The target is a bacterial DUF2188 domain-containing protein.

Target sequence: MTDKDRHVVPNPNGGWEVKKPGAGRASAHTDTQAQASARAREITANTGGETVVHGRDGRIRQKDTSPKGHDPNPPRDKR

Starting nanobody, numbered sequentially along the chain: QVQLVESGGGLVQPGRSLRLSCAASGYTGSFIVMAWYRQAPGKQRELVASIFVNGATYYADSVKGRFTISRDNGKNTVYLQMNSLKPEDTAVYYCNVEPYDYWGQGTQVTVSS

The predicted pose of the binder on its target:
């Protein structure tokens, strides 16, 4: 269950990435986790996969299947 | 189907080093996160270090500067270089991967005179 899923992970050089499992390139790079999560949900709405959000320590904090249709507007960066 | 096999544990004197390895088989992709946990007798399992597929790392405060996590994405293998070992590092060390939460059987590390 990897090709349809997207993972939100920290970027070693700052910010957050949306990663497809097995892909070398990130699907997106954003300043905040919330922005990356919103982008990942937009993608999984189209693929049917899950959005999986990781904390900085690597542990999964959220697992979301996209709801029917489009996700809500992405949260704005509040940090 | 996915199997994680840890190796490299043992009995060593304080101040010495060990290198742990964990090889995953039965999976053809790359795990997003590979991690090491440890559990000492009577204590809860604690996260020691983790490494993301993009190279981002995390270390528990108790091991920063002494332990180094690394991975070989081509072999689905994660390593833990443990330097300057202390008796407090005595534990069973477990390999863990995400997203599927697979665990190895553990390898004993004992640091004692």
């Amino acid at each position: 269950m990897t090709d349809k899923d997207r993972h939100v992970v920290p970027n070693p050089n700052g910010g957050w990435e949306v990663k497809k499992p097995g892909a070398g390139r990130a699907s997106a790079h954003t300043d905040t986790q919330a922005q990356a999560s919103a982008r990942a949900r937009e993608i999984t709405a189209n693929t049917g996969g899950e959005t999986v959000v990781h904390g900085r320590d690597g542990r999964i904090r959220q697992k979301d299947t996209s709801p029917k249709g489009h996700d809500p507007n992405p949260p704005r960066d509040k940090r | 189907q996915v199997q994680l096999v840890e190796s490299g544990g043992g009995l060593v004197q304080p101040g010495r080093s060990l290198r742990l390895s964990c090889a995953a088989s039965g999976y053809t992709g790359s795990f997003i996160v590979m991690a090491w946990y440890r559990q000492a007798p009577g204590k809860q399992r604690e996260l020691v270090a983790s490494i993301f597929v993009n190279g981002a790392t995390y270390y528990a405060d108790s091991v920063k500067g002494r332990f180094t996590i690394s991975r070989d994405n081509g072999k689905n293998t994660v390593y833990l270089q443990m330097n300057s070992l202390k008796p407090e590092d005595t534990a069973v060390y477990y390999c863990n991967v995400e997203p599927y939460d697979y665990w190895g059987q553990g390898t004993q590390v004992t640091v004692s005179s």

All structures and binding changes described here are computational predictions, not experimental observations.

## Mutant 1: position 52

On this prediction, swapping F to Y at position 52, in the binder's CDR2, would make binding far weaker. F52 lies against target V9, P10, H54, R56 and G58, whereas the tyrosine mutant cannot be placed reliably. The added hydroxyl may lack room or a hydrogen-bond partner. The starting design remains the incumbent.

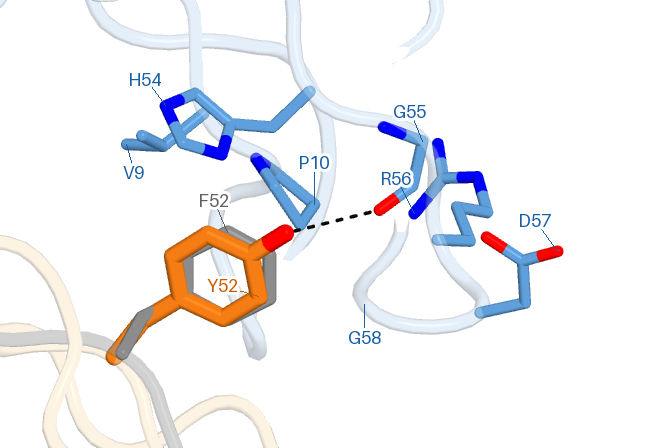
F to Y at position 52, with the old side chain gray, the new one orange and target residues, including V9, P10 and H54, blue. Dashes in these pictures mark polar contacts in a single prediction; the text counts only contacts that most of the models share.

## Mutant 2: position 56

In the computational screen, A to G at position 56 of CDR2 is predicted to leave binding about unchanged. Alanine rests against target P12, which glycine only grazes, so the methyl group appears to contribute little. The incumbent stays.

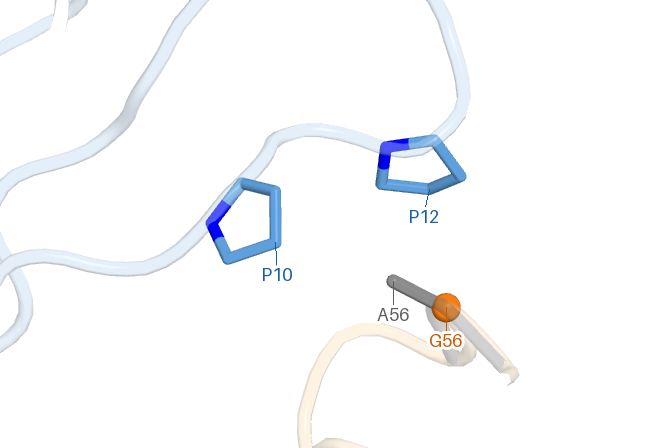
A to G at position 56, beside target P10 and P12.

## Mutant 3: position 33

Swapping V to A at position 33 of CDR1 gives a large predicted regression from the incumbent. Valine touches target G58; with alanine, no dependable binding geometry emerges. The smaller side chain may leave a gap or withdraw support from neighbouring binder residues. V33 is retained.

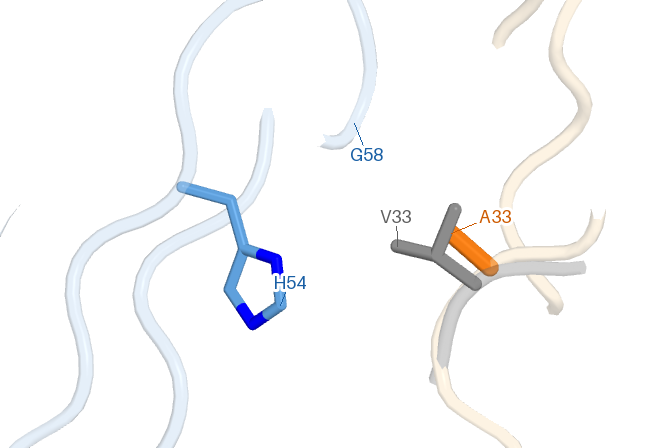
V to A at position 33, near target H54 and G58.

## Mutant 4: positions 58 and 98

As modelled, Y to W at position 58 of CDR2, with E to D at position 98 of CDR3, would make binding stronger. Tryptophan keeps tyrosine's contact with target D57 and adds R56, plausibly because its broader ring offers arginine more surface. Meanwhile, the shorter aspartate gives up glutamate's contact with target I60. Neither swap can be credited alone, and both enter the new incumbent.

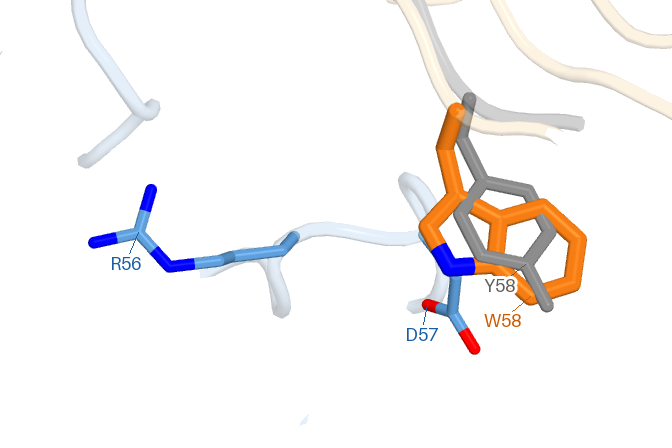
Y to W at position 58, beside target R56 and D57.

## Mutant 5: positions 33 and 98

Together, V to I at position 33 and D to K at position 98 are predicted to weaken binding greatly. Isoleucine meets target H54 and G58, as the incumbent's valine does, and lysine reaches target I60 where aspartate has no consistent partner. These contacts do not explain the loss. Neither swap is kept.

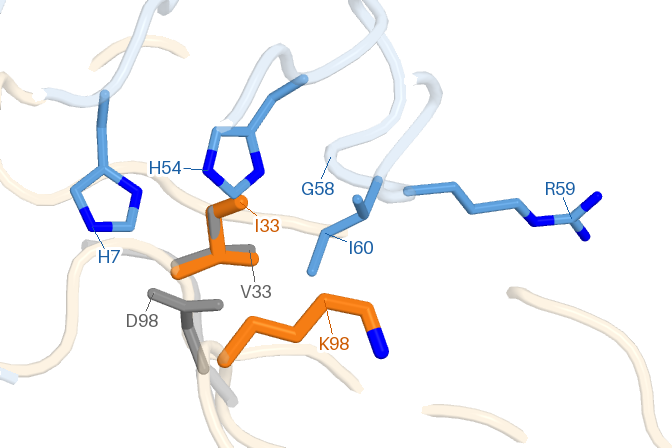
V to I at position 33 and D to K at position 98, with target H7, H54, G58, R59 and I60.

## Mutant 6: position 53

For V to R at position 53 of CDR2, the computed result is a steep regression. Valine only brushes target K19, and the arginine mutant has no trustworthy placement. A long, positively charged side chain may crowd or repel that lysine. The incumbent stands.

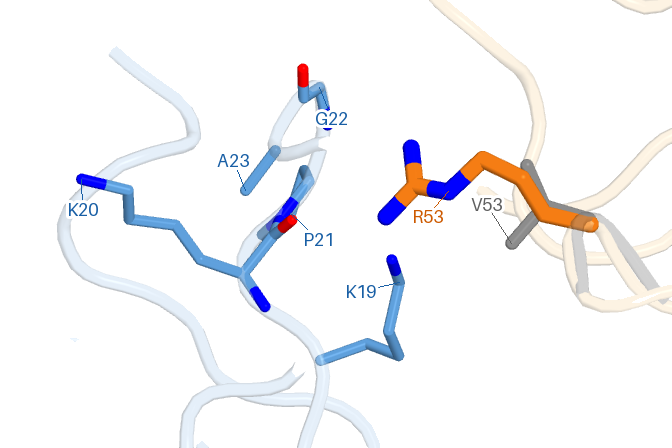
V to R at position 53, overlaid on the incumbent's pose, near target K19 through A23.

## Mutant 7: positions 50 and 56

On this prediction, S to A at position 50 with A to Q at position 56, both in CDR2, would make binding much weaker. In the incumbent, S50 hydrogen-bonds to the backbone of target D57, and A56 touches target P10 and P12. The mutant's pose is uncertain. Alanine cannot supply serine's hydroxyl, and glutamine may fit poorly against the prolines, but the pair does not separate these effects. Both are dropped.

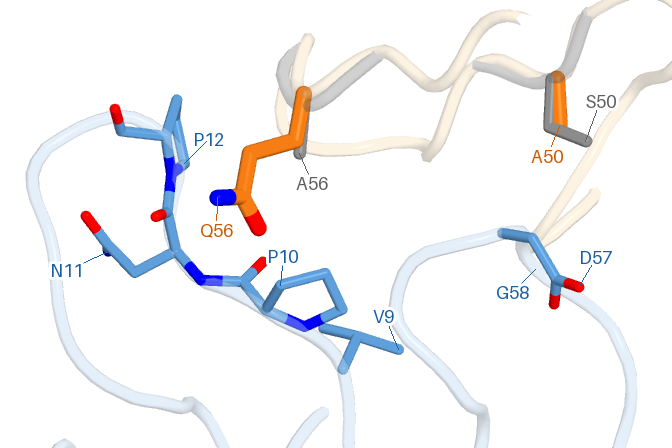
S to A at position 50 and A to Q at position 56, overlaid on the incumbent's pose, near target P10, P12 and D57.

## Mutant 8: positions 54 and 58

In the screen, N to H at position 54 with W to F at position 58, both in CDR2, is predicted to weaken binding sharply. Like asparagine, histidine touches target P12 and hydrogen-bonds to the P10 backbone, but it trades the hydrogen bond to E17 for contacts with V9 and K19. Phenylalanine keeps target D57 but loses R56. Binder L47 also parts from target R59, and binder A56 from P10. Either swap could be responsible, and neither is retained.

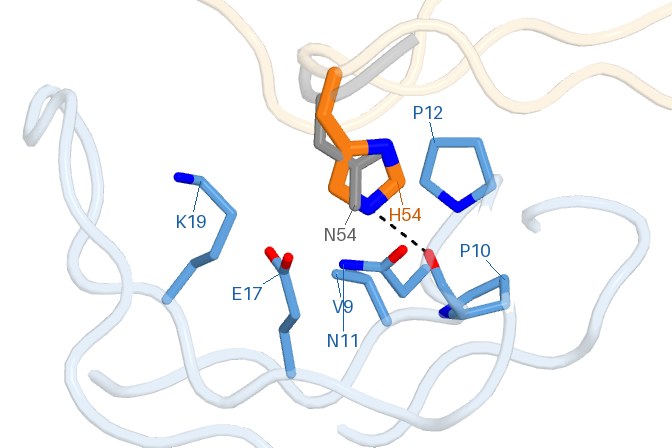
N to H at position 54, among target V9, P10, P12, E17 and K19.

## Mutant 9: positions 56 and 99

Combining A to P at position 56 with P to I at position 99 of CDR3 yields a predicted improvement on the incumbent. P56 preserves alanine's contacts with target P10 and P12, perhaps while stiffening CDR2. I99 brings a hydrophobic side chain against target M1 and H7, where proline has no lasting contact, although binder F52 loses target R56. The gain belongs to the pair, and this mutant becomes the incumbent.

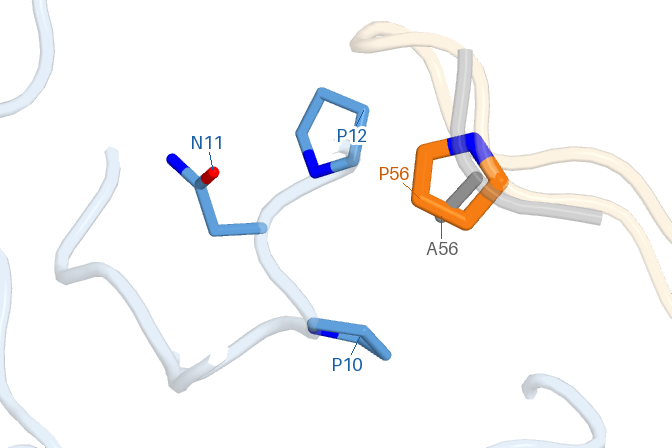
A to P at position 56, beside target P10, N11 and P12.

## Mutant 10: positions 27 and 56

As computed, Y to M at position 27 of CDR1, with P to N at position 56, would make binding far weaker. Residue 27 moves from target M1 to P21 and G22. The polar N56 merely skims target P10, N11, P12 and G58, where P56 sits against both prolines. Binder I99 gains target I60, while binder I32 loses target H54. Looser packing may contribute, though neither swap is isolated. The incumbent stays.

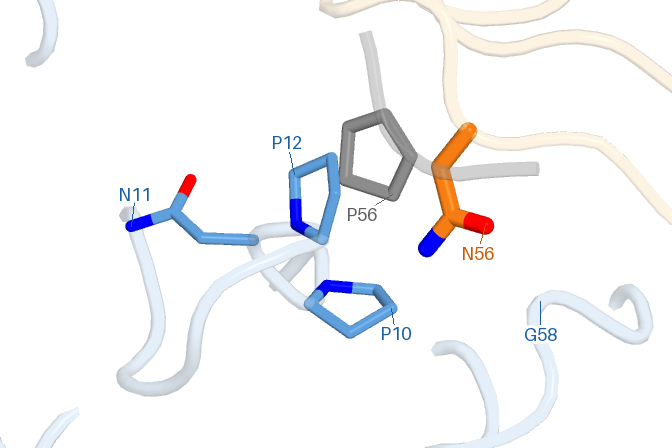
P to N at position 56, with target P10, N11, P12 and G58.

## Mutant 11: position 99

The single swap of I to M at position 99 is predicted to strengthen binding. Isoleucine contacts target M1 and H7, whereas methionine lies along G58, R59 and I60. Its flexible, unbranched side chain may follow that loop more easily. Binder D98 also picks up target M1, while binder V33 loses G58. M99 joins the incumbent.

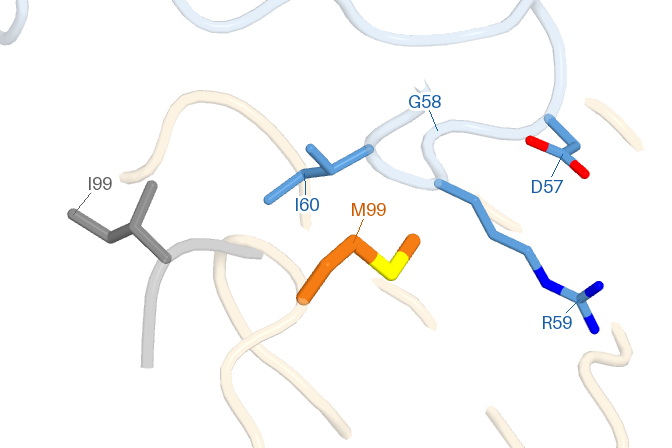
I to M at position 99, with the old binder overlaid on the new pose, beside target D57 through I60.

## Mutant 12: position 98

With D to Y at position 98, the prediction is a major regression from the incumbent. Aspartate touches target M1, but tyrosine meets V9, P12 and K19 in a shifted pose, and binder M99 loses target G58, R59 and I60. The bulky ring may be incompatible with the previous arrangement. D98 is kept.

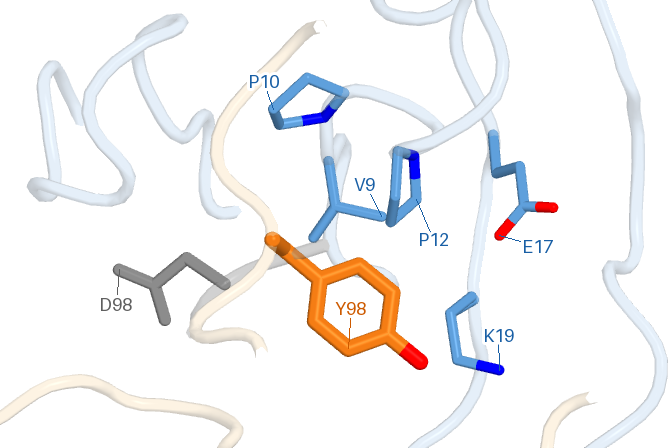
D to Y at position 98, with the old binder overlaid on the new pose, near target V9, P12 and K19.

## Mutant 13: position 52

On this prediction, F to Y at position 52, now in the current incumbent, would make binding much weaker. Phenylalanine nestles against target V9, P10, H54 and G58, and tyrosine again leaves the complex without a reliable geometry. The same result in two backgrounds suggests that the site itself disfavors the hydroxyl. F52 remains.

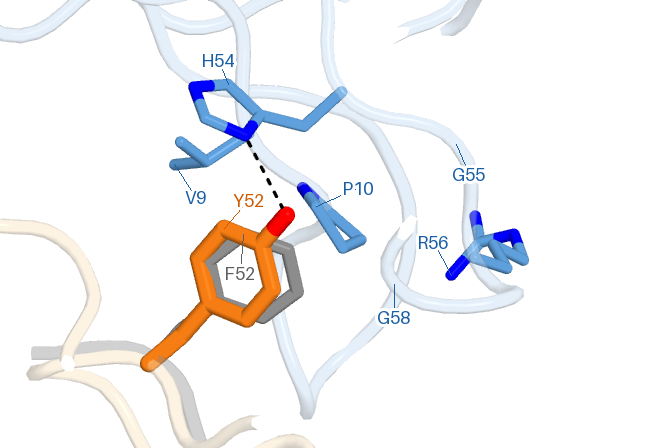
F to Y at position 52, among target V9, P10, H54 and G58.

## Mutant 14: position 50

Screened alone, S to A at position 50 is predicted to weaken binding severely. The hydroxyl that bonds to the backbone of target D57 is removed, and the binder can no longer be positioned with confidence. That bond is probably an anchor, and its loss could account for mutant 7 without any effect of glutamine. S50 stays.

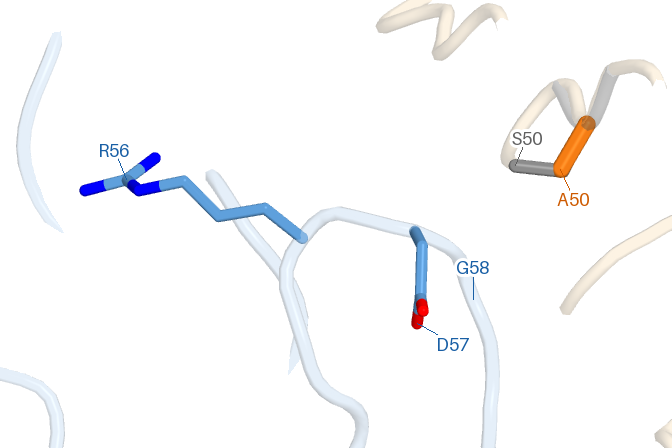
S to A at position 50, overlaid on the incumbent's pose, beside target R56, D57 and G58.

## Mutant 15: position 54

By itself, N to H at position 54 gives a large computed regression. Histidine again keeps target P12 and the P10 backbone bond, adds V9 and K19, and forfeits the bond to E17. Binder V53 gains target K19, while binder P56 loses P10. The extra packing apparently cannot replace a compact amide that bridges two polar partners. N54 is retained.

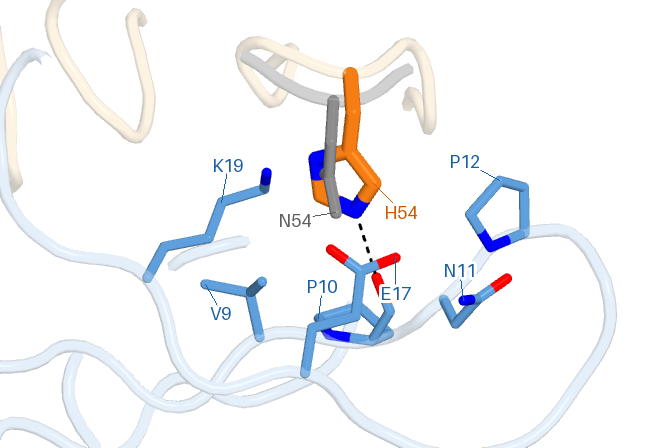
N to H at position 54, with target V9, P10, P12, E17 and K19.

## Mutant 16: positions 27 and 101

As modelled, Y to R at position 27, with D to N at position 101 of CDR3, would leave binding about the same. Arginine reaches target M1, whereas the incumbent's tyrosine has no persistent contact, and residue 101 engages the target steadily in neither form. Binder V53 gains target K19, and binder I32 loses M1. Both positions appear peripheral, although opposing effects could cancel. Neither swap is adopted.

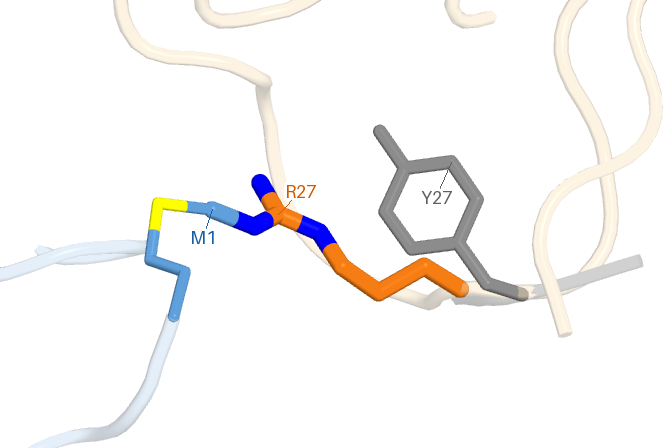
Y to R at position 27, beside target M1.

## What the predictions favor

The best design is mutant 11, predicted to bind far better than the starting nanobody. Its net swaps are A to P at position 56, Y to W at position 58, E to D at position 98 and P to M at position 99, and its interface is modelled with confidence.

Final sequence: QVQLVESGGGLVQPGRSLRLSCAASGYTGSFIVMAWYRQAPGKQRELVASIFVNGPTWYADSVKGRFTISRDNGKNTVYLQMNSLKPEDTAVYYCNVDMYDYWGQGTQVTVSS

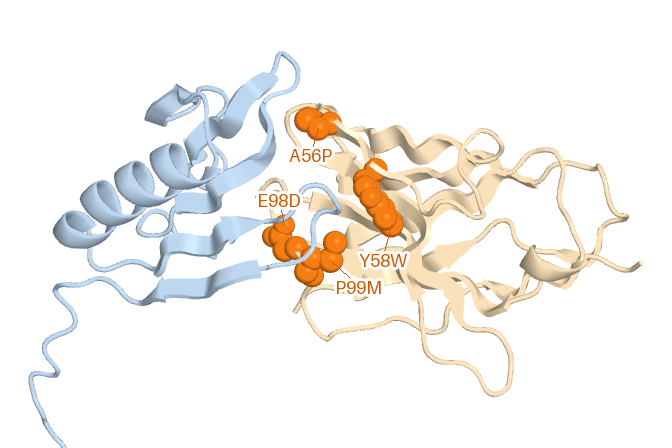
The final complex, with the target pale blue, the binder pale orange and side chains that differ from the start as orange spheres.

The predictions favor a binder whose CDR2 spans two stretches of the target, V9 to P12 and H54 to I60. The clearest requirements are a small hydrogen-bonding serine at position 50 for the target's D57 backbone, a nonpolar phenylalanine at 52 between the two stretches, and an asparagine at 54 linking target P10 and E17. Valine is preferred to alanine at 33, and flexible methionine to isoleucine at 99. Binder I32, L47 and Y100 also contact the target but are untested.

Proline at 56 against the target's prolines, tryptophan at 58 against target R56 and D57, and aspartate at 98 are favored with less certainty, since each arrives in a paired swap. The predictions argue against alanine at 33 or 50, tyrosine at 52 or 98, arginine at 53 and histidine at 54. Overall, they favor refining the surrounding packing while leaving the binder's S50, F52 and N54 intact.